# Shaping a nanobody against a bacterial pleckstrin homology domain

A tryptophan, with its broad aromatic ring, stands out among the strands and loops of this site. It belongs to our target, a pleckstrin homology domain-containing protein from Streptococcus acidominimus.

Target sequence: MGLLSDFIKNIGQAEKKKIEEHLNELLLPTEQMTATFDFTSDIMIFTDRRLIWVDKQRIGNNRIYYKSFPYRSISHFEIEIYGVGKFKFWTLASTEPVISMTILDVKTAFAFQRAFAEVVSN

Starting nanobody: QVQLQESGGGTVQPGGSLKLSCSAAPELASRVDIYGWFRQAPGQEREFVAGINVRSGSTYYADSVKGRFTISRDNAMNAVYLQMNSVKAEDTAVYYCAAITRGRGDDSVDQYVYWGQGTQVTVSS

Every structure here is predicted, and every binding outcome is computed from those structures rather than measured. Numbering runs sequentially along each chain, without an antibody scheme. All mutations are in the binder, whose CDRs are its antigen-binding loops.

## D33H and R104Y

With D33H and R104Y, how would the binder fare against the starting design?

Prediction: About on par, so neither is kept.

In CDR1, D33 hydrogen-bonds to target Q57 and rests against it. Histidine, also capable of hydrogen bonding, keeps that bond and adds one to target S41. In CDR3, neither residue at 104 finds a steady partner, while binder Q111 loses touch with target M101.

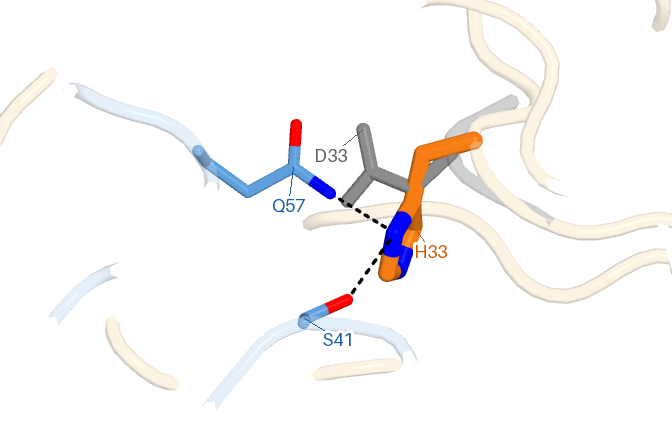
D33H beside target S41 and Q57, with the old side chain gray, the new one orange and target residues blue. Dashes in these pictures mark polar contacts in a single prediction; the text counts only contacts that most of the models share.

## N53L, V109T and Q111I

How would N53L, V109T and Q111I change the interaction?

Prediction: Hardly at all, and the starting design stays.

In CDR2, leucine trades N53's hydrogen bond to the backbone of target T40 for contact with target T40, S41 and Q57. In CDR3, threonine loses V109's hold on target P97 and only grazes target S100. Isoleucine gives up Q111's bonds to target T102 but lies against target S100 and M101. The pose shifts, and new packing may offset the lost bonds.

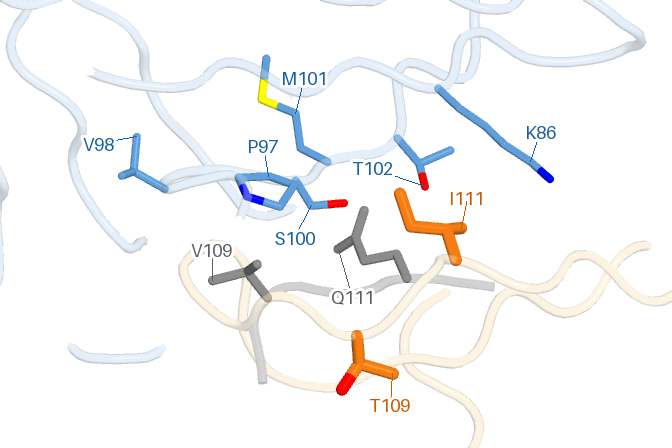
Q111I and V109T with target K86, P97, V98 and S100 to T102.

## Y60W

Where does Y60W land relative to the starting design?

Prediction: Below it, so the mutation is dropped.

Y60 in CDR2 lies against target N10 and T40. With tryptophan, the complex cannot be placed reliably. The larger ring may fit poorly in this version of the interface, but there are no dependable contacts to confirm that.

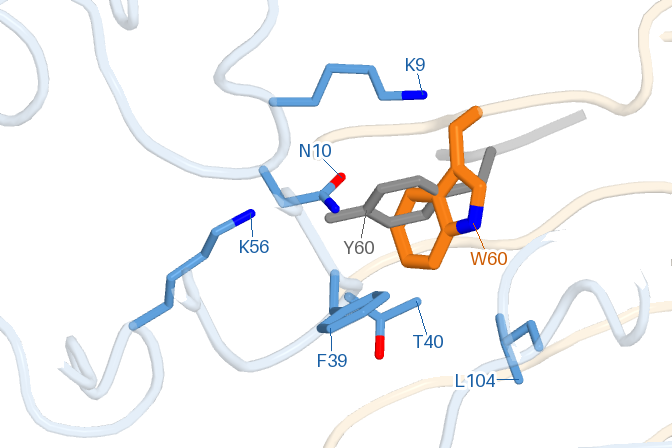
Y60W near target K9, N10, F39 and T40.

## S108T, Q111D and Y112S

Would S108T, Q111D and Y112S, all in CDR3, be worth keeping?

Prediction: Yes, binding improves, and this becomes the best design so far.

Threonine reaches target V98, where S108 had no steady partner. The shorter D111 retains glutamine's bonds to target K86 and T102 and pairs its backbone with target S100. Position 112 stays unengaged. Binder R104 and D107 gain salt bridges to target D55 and K67, respectively, and V109 moves onto the target's tryptophan, W53. The loop seems to settle better along the strands, though no single mutation can take the credit.

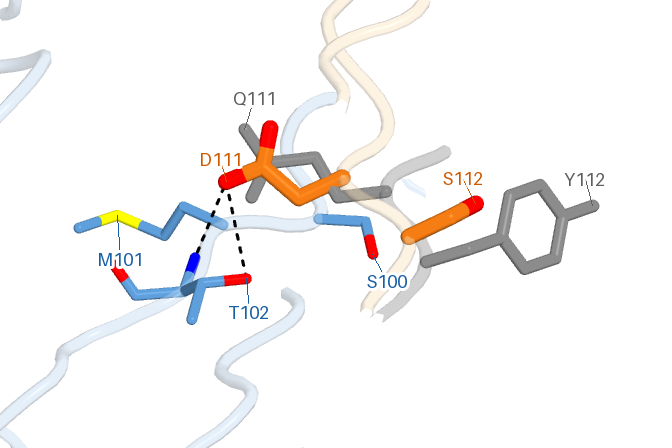
Q111D and Y112S with target S100, M101 and T102.

## S58D and V109T

How would a binder carrying S58D and V109T compare with the best design so far?

Prediction: Likely worse, so both are dropped.

In CDR2, S58 bonds to target N10, and aspartate bonds to that residue's backbone. V109 touches target W53 and I99 and pairs its backbone with target V98 and S100, whereas threonine merely brushes S100. Binder R104 also loses its salt bridge. A hydroxyl may suit this greasy patch poorly, although the substitution was tolerated in an earlier combination, before these contacts with W53 formed.

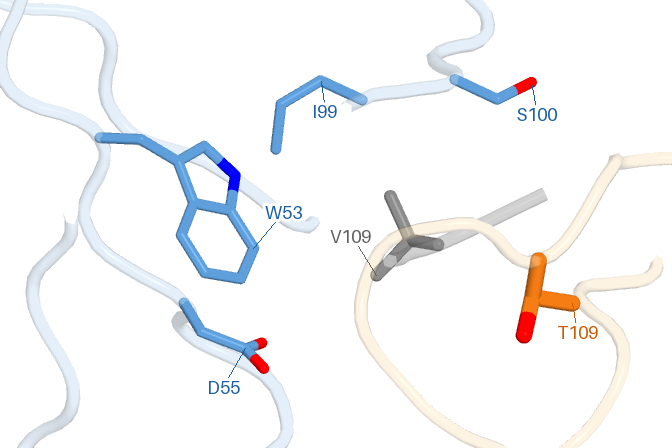
V109T with target W53, D55, I99 and S100.

## T59I, Y60F and R102N

What would T59I, Y60F and R102N do to the interaction?

Prediction: They would weaken it greatly, and none is kept.

In CDR2, T59's backbone bonds to target K9, and Y60 bonds to target N10. In CDR3, R102 forms salt bridges with target D42 and D55. The candidate has no trustworthy pose. Removing tyrosine's hydroxyl or arginine's charge could be responsible, but we cannot separate the mutations.

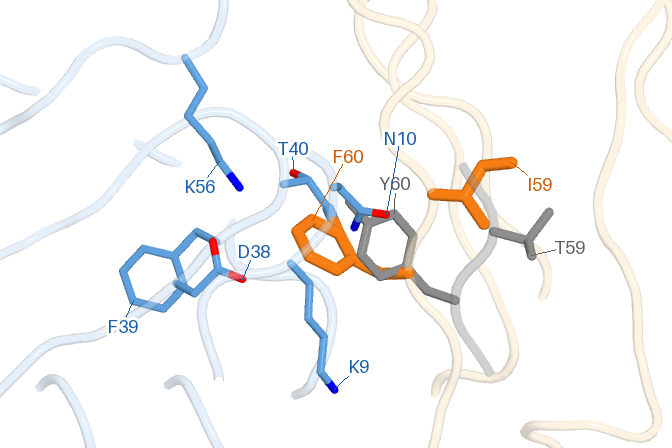
Y60F and T59I near target K9, N10, F39 and T40.

## D107Y and D111Y

Where do D107Y and D111Y together place the binder?

Prediction: Far below the best design so far, which stays.

In CDR3, D107 pairs with the positive target K67, and D111 fits against target S100 to T102. With tyrosines, the binding arrangement becomes uncertain. Bulky neutral rings cannot supply the salt bridge and may crowd the strand.

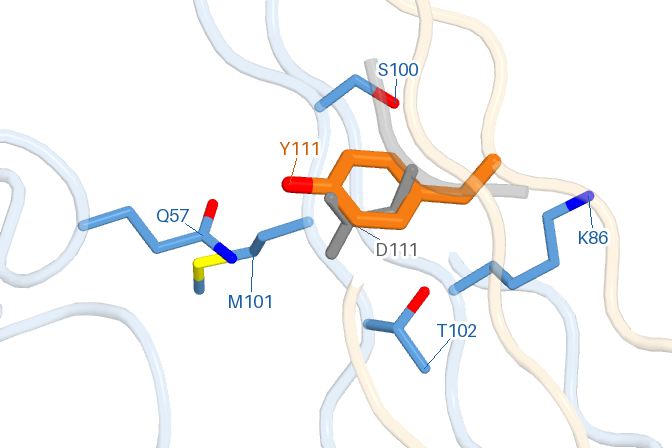
D111Y with target K86, S100, M101 and T102.

## Y60W and R104Y

Would Y60W and R104Y be worth adopting together?

Prediction: Yes, binding improves, making this the best design so far.

W60 keeps tyrosine's contacts with target N10 and T40, including a hydrogen bond to N10. Y104 replaces arginine's salt bridge to target D55 with a hydrogen bond and lays its ring against target D55 and R58. The gain comes despite binder D107 losing its salt bridge and D111 approaching the like-charged target D42.

Neither mutation came out ahead earlier. The remodelled CDR3, or their pairing, may explain the difference.

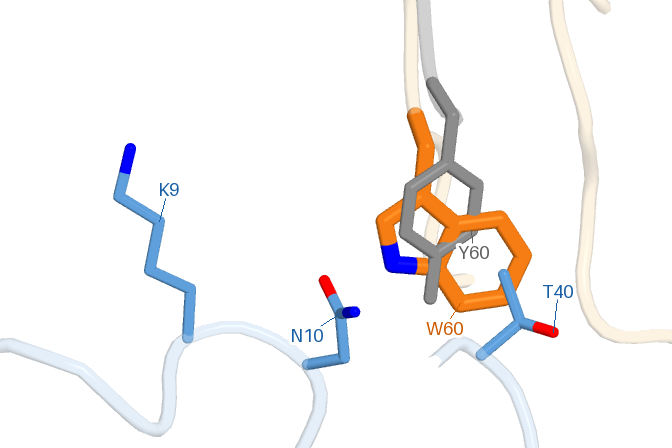
Y60W with target K9, N10 and T40.

## I34T, T59Q and I100Q

How would the binder fare with I34T, T59Q and I100Q?

Prediction: Likely much worse, so all are discarded.

In CDR1, threonine preserves I34's contact with target T40 and adds a bond to target S41. In CDR3, glutamine abandons I100's contact with target T102 and also bonds to S41. Position 59 only skims target N10 either way. Binder D111 loses part of its hold on target T102, suggesting that the added bonds cannot replace the lost packing.

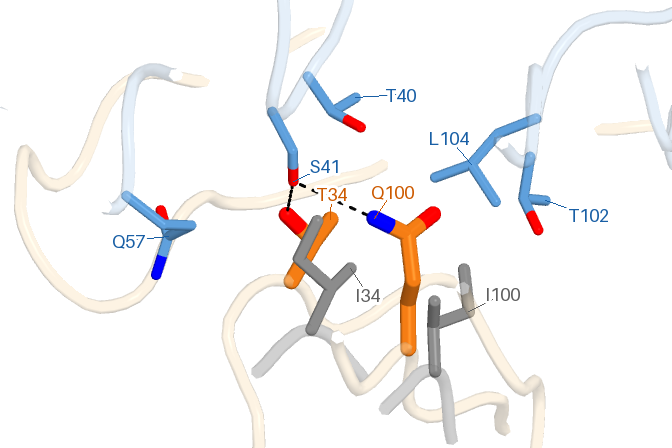
I34T and I100Q with target T40, S41 and T102.

## Y104L and D111S

How would Y104L and D111S affect the interaction?

Prediction: They would weaken it sharply, and neither is kept.

No dependable pose emerges. Leucine cannot reproduce Y104's hydrogen bond to target D55, and serine may be too short to match D111's bonding at target T102. Either loss could matter.

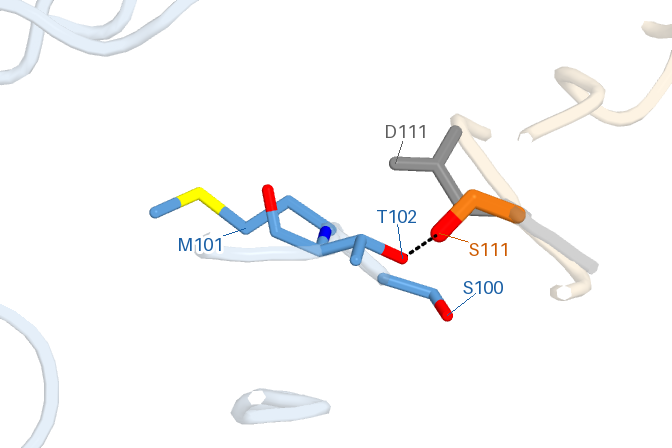
D111S beside target S100, M101 and T102.

## Y104W, D110S and D111Y

Where does the candidate with Y104W, D110S and D111Y land?

Prediction: Far below the best design so far, so we set it aside.

These CDR3 mutations disturb Y104's bond to target D55, D110's to target S100 and D111's to target T102. The resulting pose is too uncertain to read. Larger rings may crowd the loop, but none of the changes is tested alone.

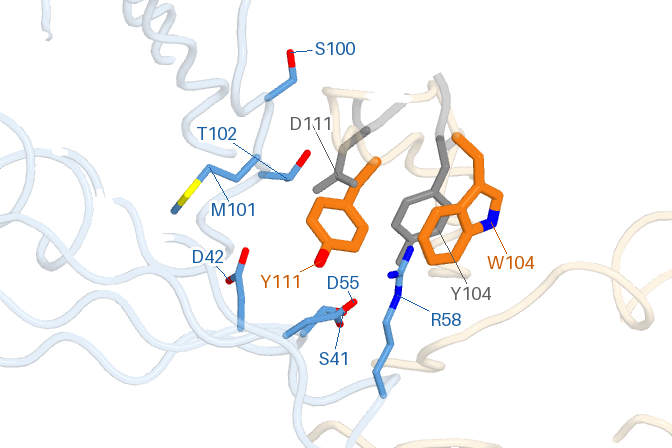
D111Y and Y104W with target D42, D55, R58 and S100 to T102.

## Y104F

Would Y104F be worth keeping?

Prediction: No, binding declines steeply, and tyrosine stays.

Phenylalanine still touches target R58 but loses both the hydrogen bond and the contact with target D55. Only a hydroxyl has been removed, which points to its bond with the aspartate as an important anchor.

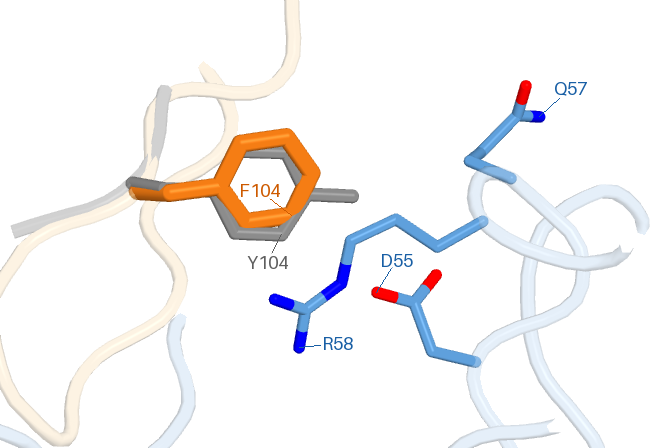
Y104F with target D55, Q57 and R58.

## N53S

With N53S, how would the binder compare with the best design so far?

Prediction: Likely much better, and it takes over as the best design so far.

By now, N53 only grazes target Q57. Serine instead hydrogen-bonds to target N10. In the binder's framework, R46 gains a bond to target Y82, and F48 meets target D105. Leucine was tolerated in an earlier pose, but here a small polar side chain appears to let the whole nanobody seat better.

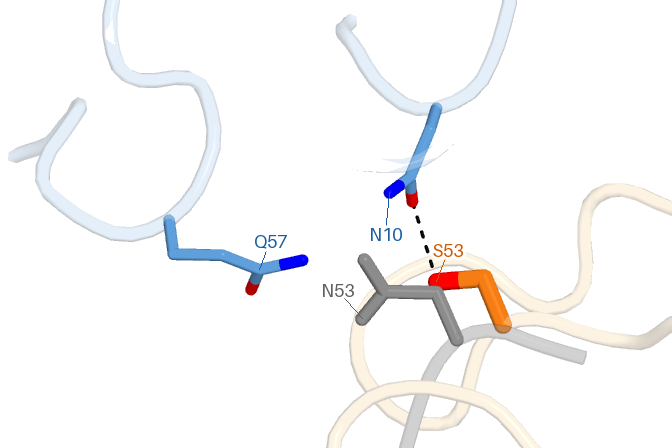
N53S with target N10 and Q57.

## D33H and W60Q

How would D33H and W60Q change the interaction?

Prediction: They would weaken it greatly, so both are dropped.

H33 keeps aspartate's contact with target Q57 and adds a bond to target S41. Glutamine bonds to target T40 and touches target L104, but gives up W60's spread across target K9, N10 and T40. Binder S58 and T59 lose their bonds to that loop too. Since D33H was tolerated earlier, the missing ring is the likelier cause, though this is unproven.

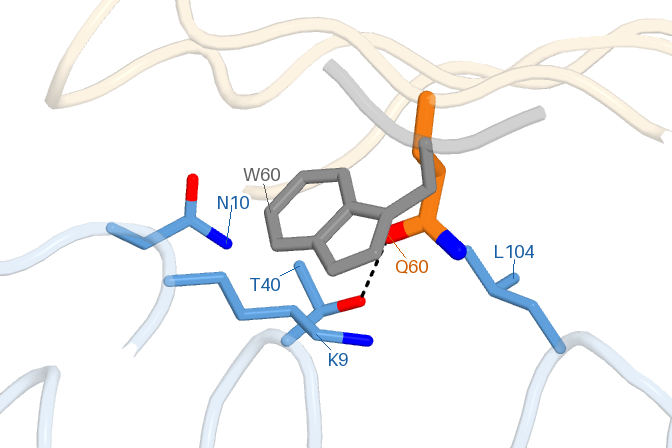
W60Q with target K9, N10, T40 and L104.

## R102D, T108S and V109P

Where do R102D, T108S and V109P leave the binder?

Prediction: Far below the best design so far, and none is kept.

Aspartate loses R102's salt bridges to target D42 and D55, whose charge it now shares. Serine loses T108's faint contacts around target V98. Proline, lacking a backbone amide hydrogen, loses V109's pairing with target V98 and S100, along with its contact with target W53. Charge reversal and broken strand pairing could both contribute.

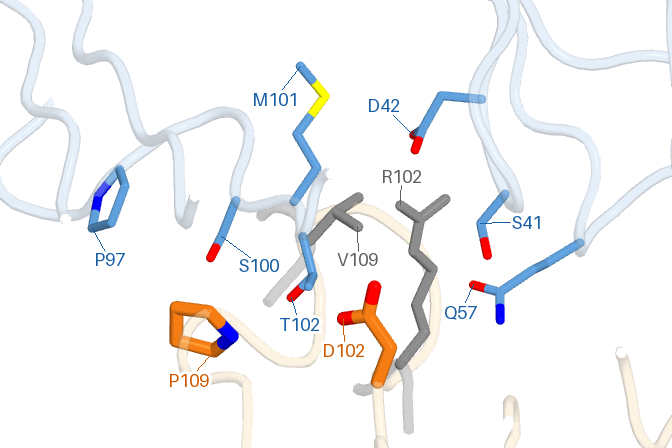
R102D and V109P with target S41, D42, Q57, P97 and S100.

## What this target wants

The best design overall carries N53S, Y60W, R104Y, S108T, Q111D and Y112S. It is predicted to bind far better than the start, with a confidently modelled interface.

Final nanobody: QVQLQESGGGTVQPGGSLKLSCSAAPELASRVDIYGWFRQAPGQEREFVAGISVRSGSTWYADSVKGRFTISRDNAMNAVYLQMNSVKAEDTAVYYCAAITRGYGDDTVDDSVYWGQGTQVTVSS

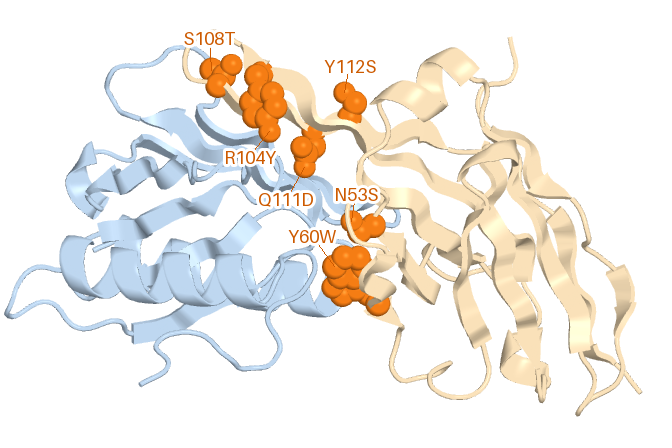
The final complex, with the target pale blue, the binder pale orange and side chains that differ from the start as orange spheres.

In CDR3, the predictions favor positive R102 facing target D42 and D55, and Y104 offering its hydroxyl to D55. They favor nonpolar V109 against target W53, with its backbone free to pair with the strand, and compact, polar D111 at target T102.

In CDR2, they favor small, polar S53 bonding to target N10 and, with the remodelled CDR3, a broad W60 ring over target K9, N10 and T40. Binder I34 and I100 add nonpolar contact, while framework F38, R46 and W115 cover target Y82 to V84.

The predictions argue most directly against removing the hydroxyl at binder position 104. With less certainty, because the mutations came in groups, they disfavor losing the positive charge at 102, proline or threonine at 109, tyrosine or serine at 111, and trading the packing at 34, 60 and 100 for extra hydrogen bonds.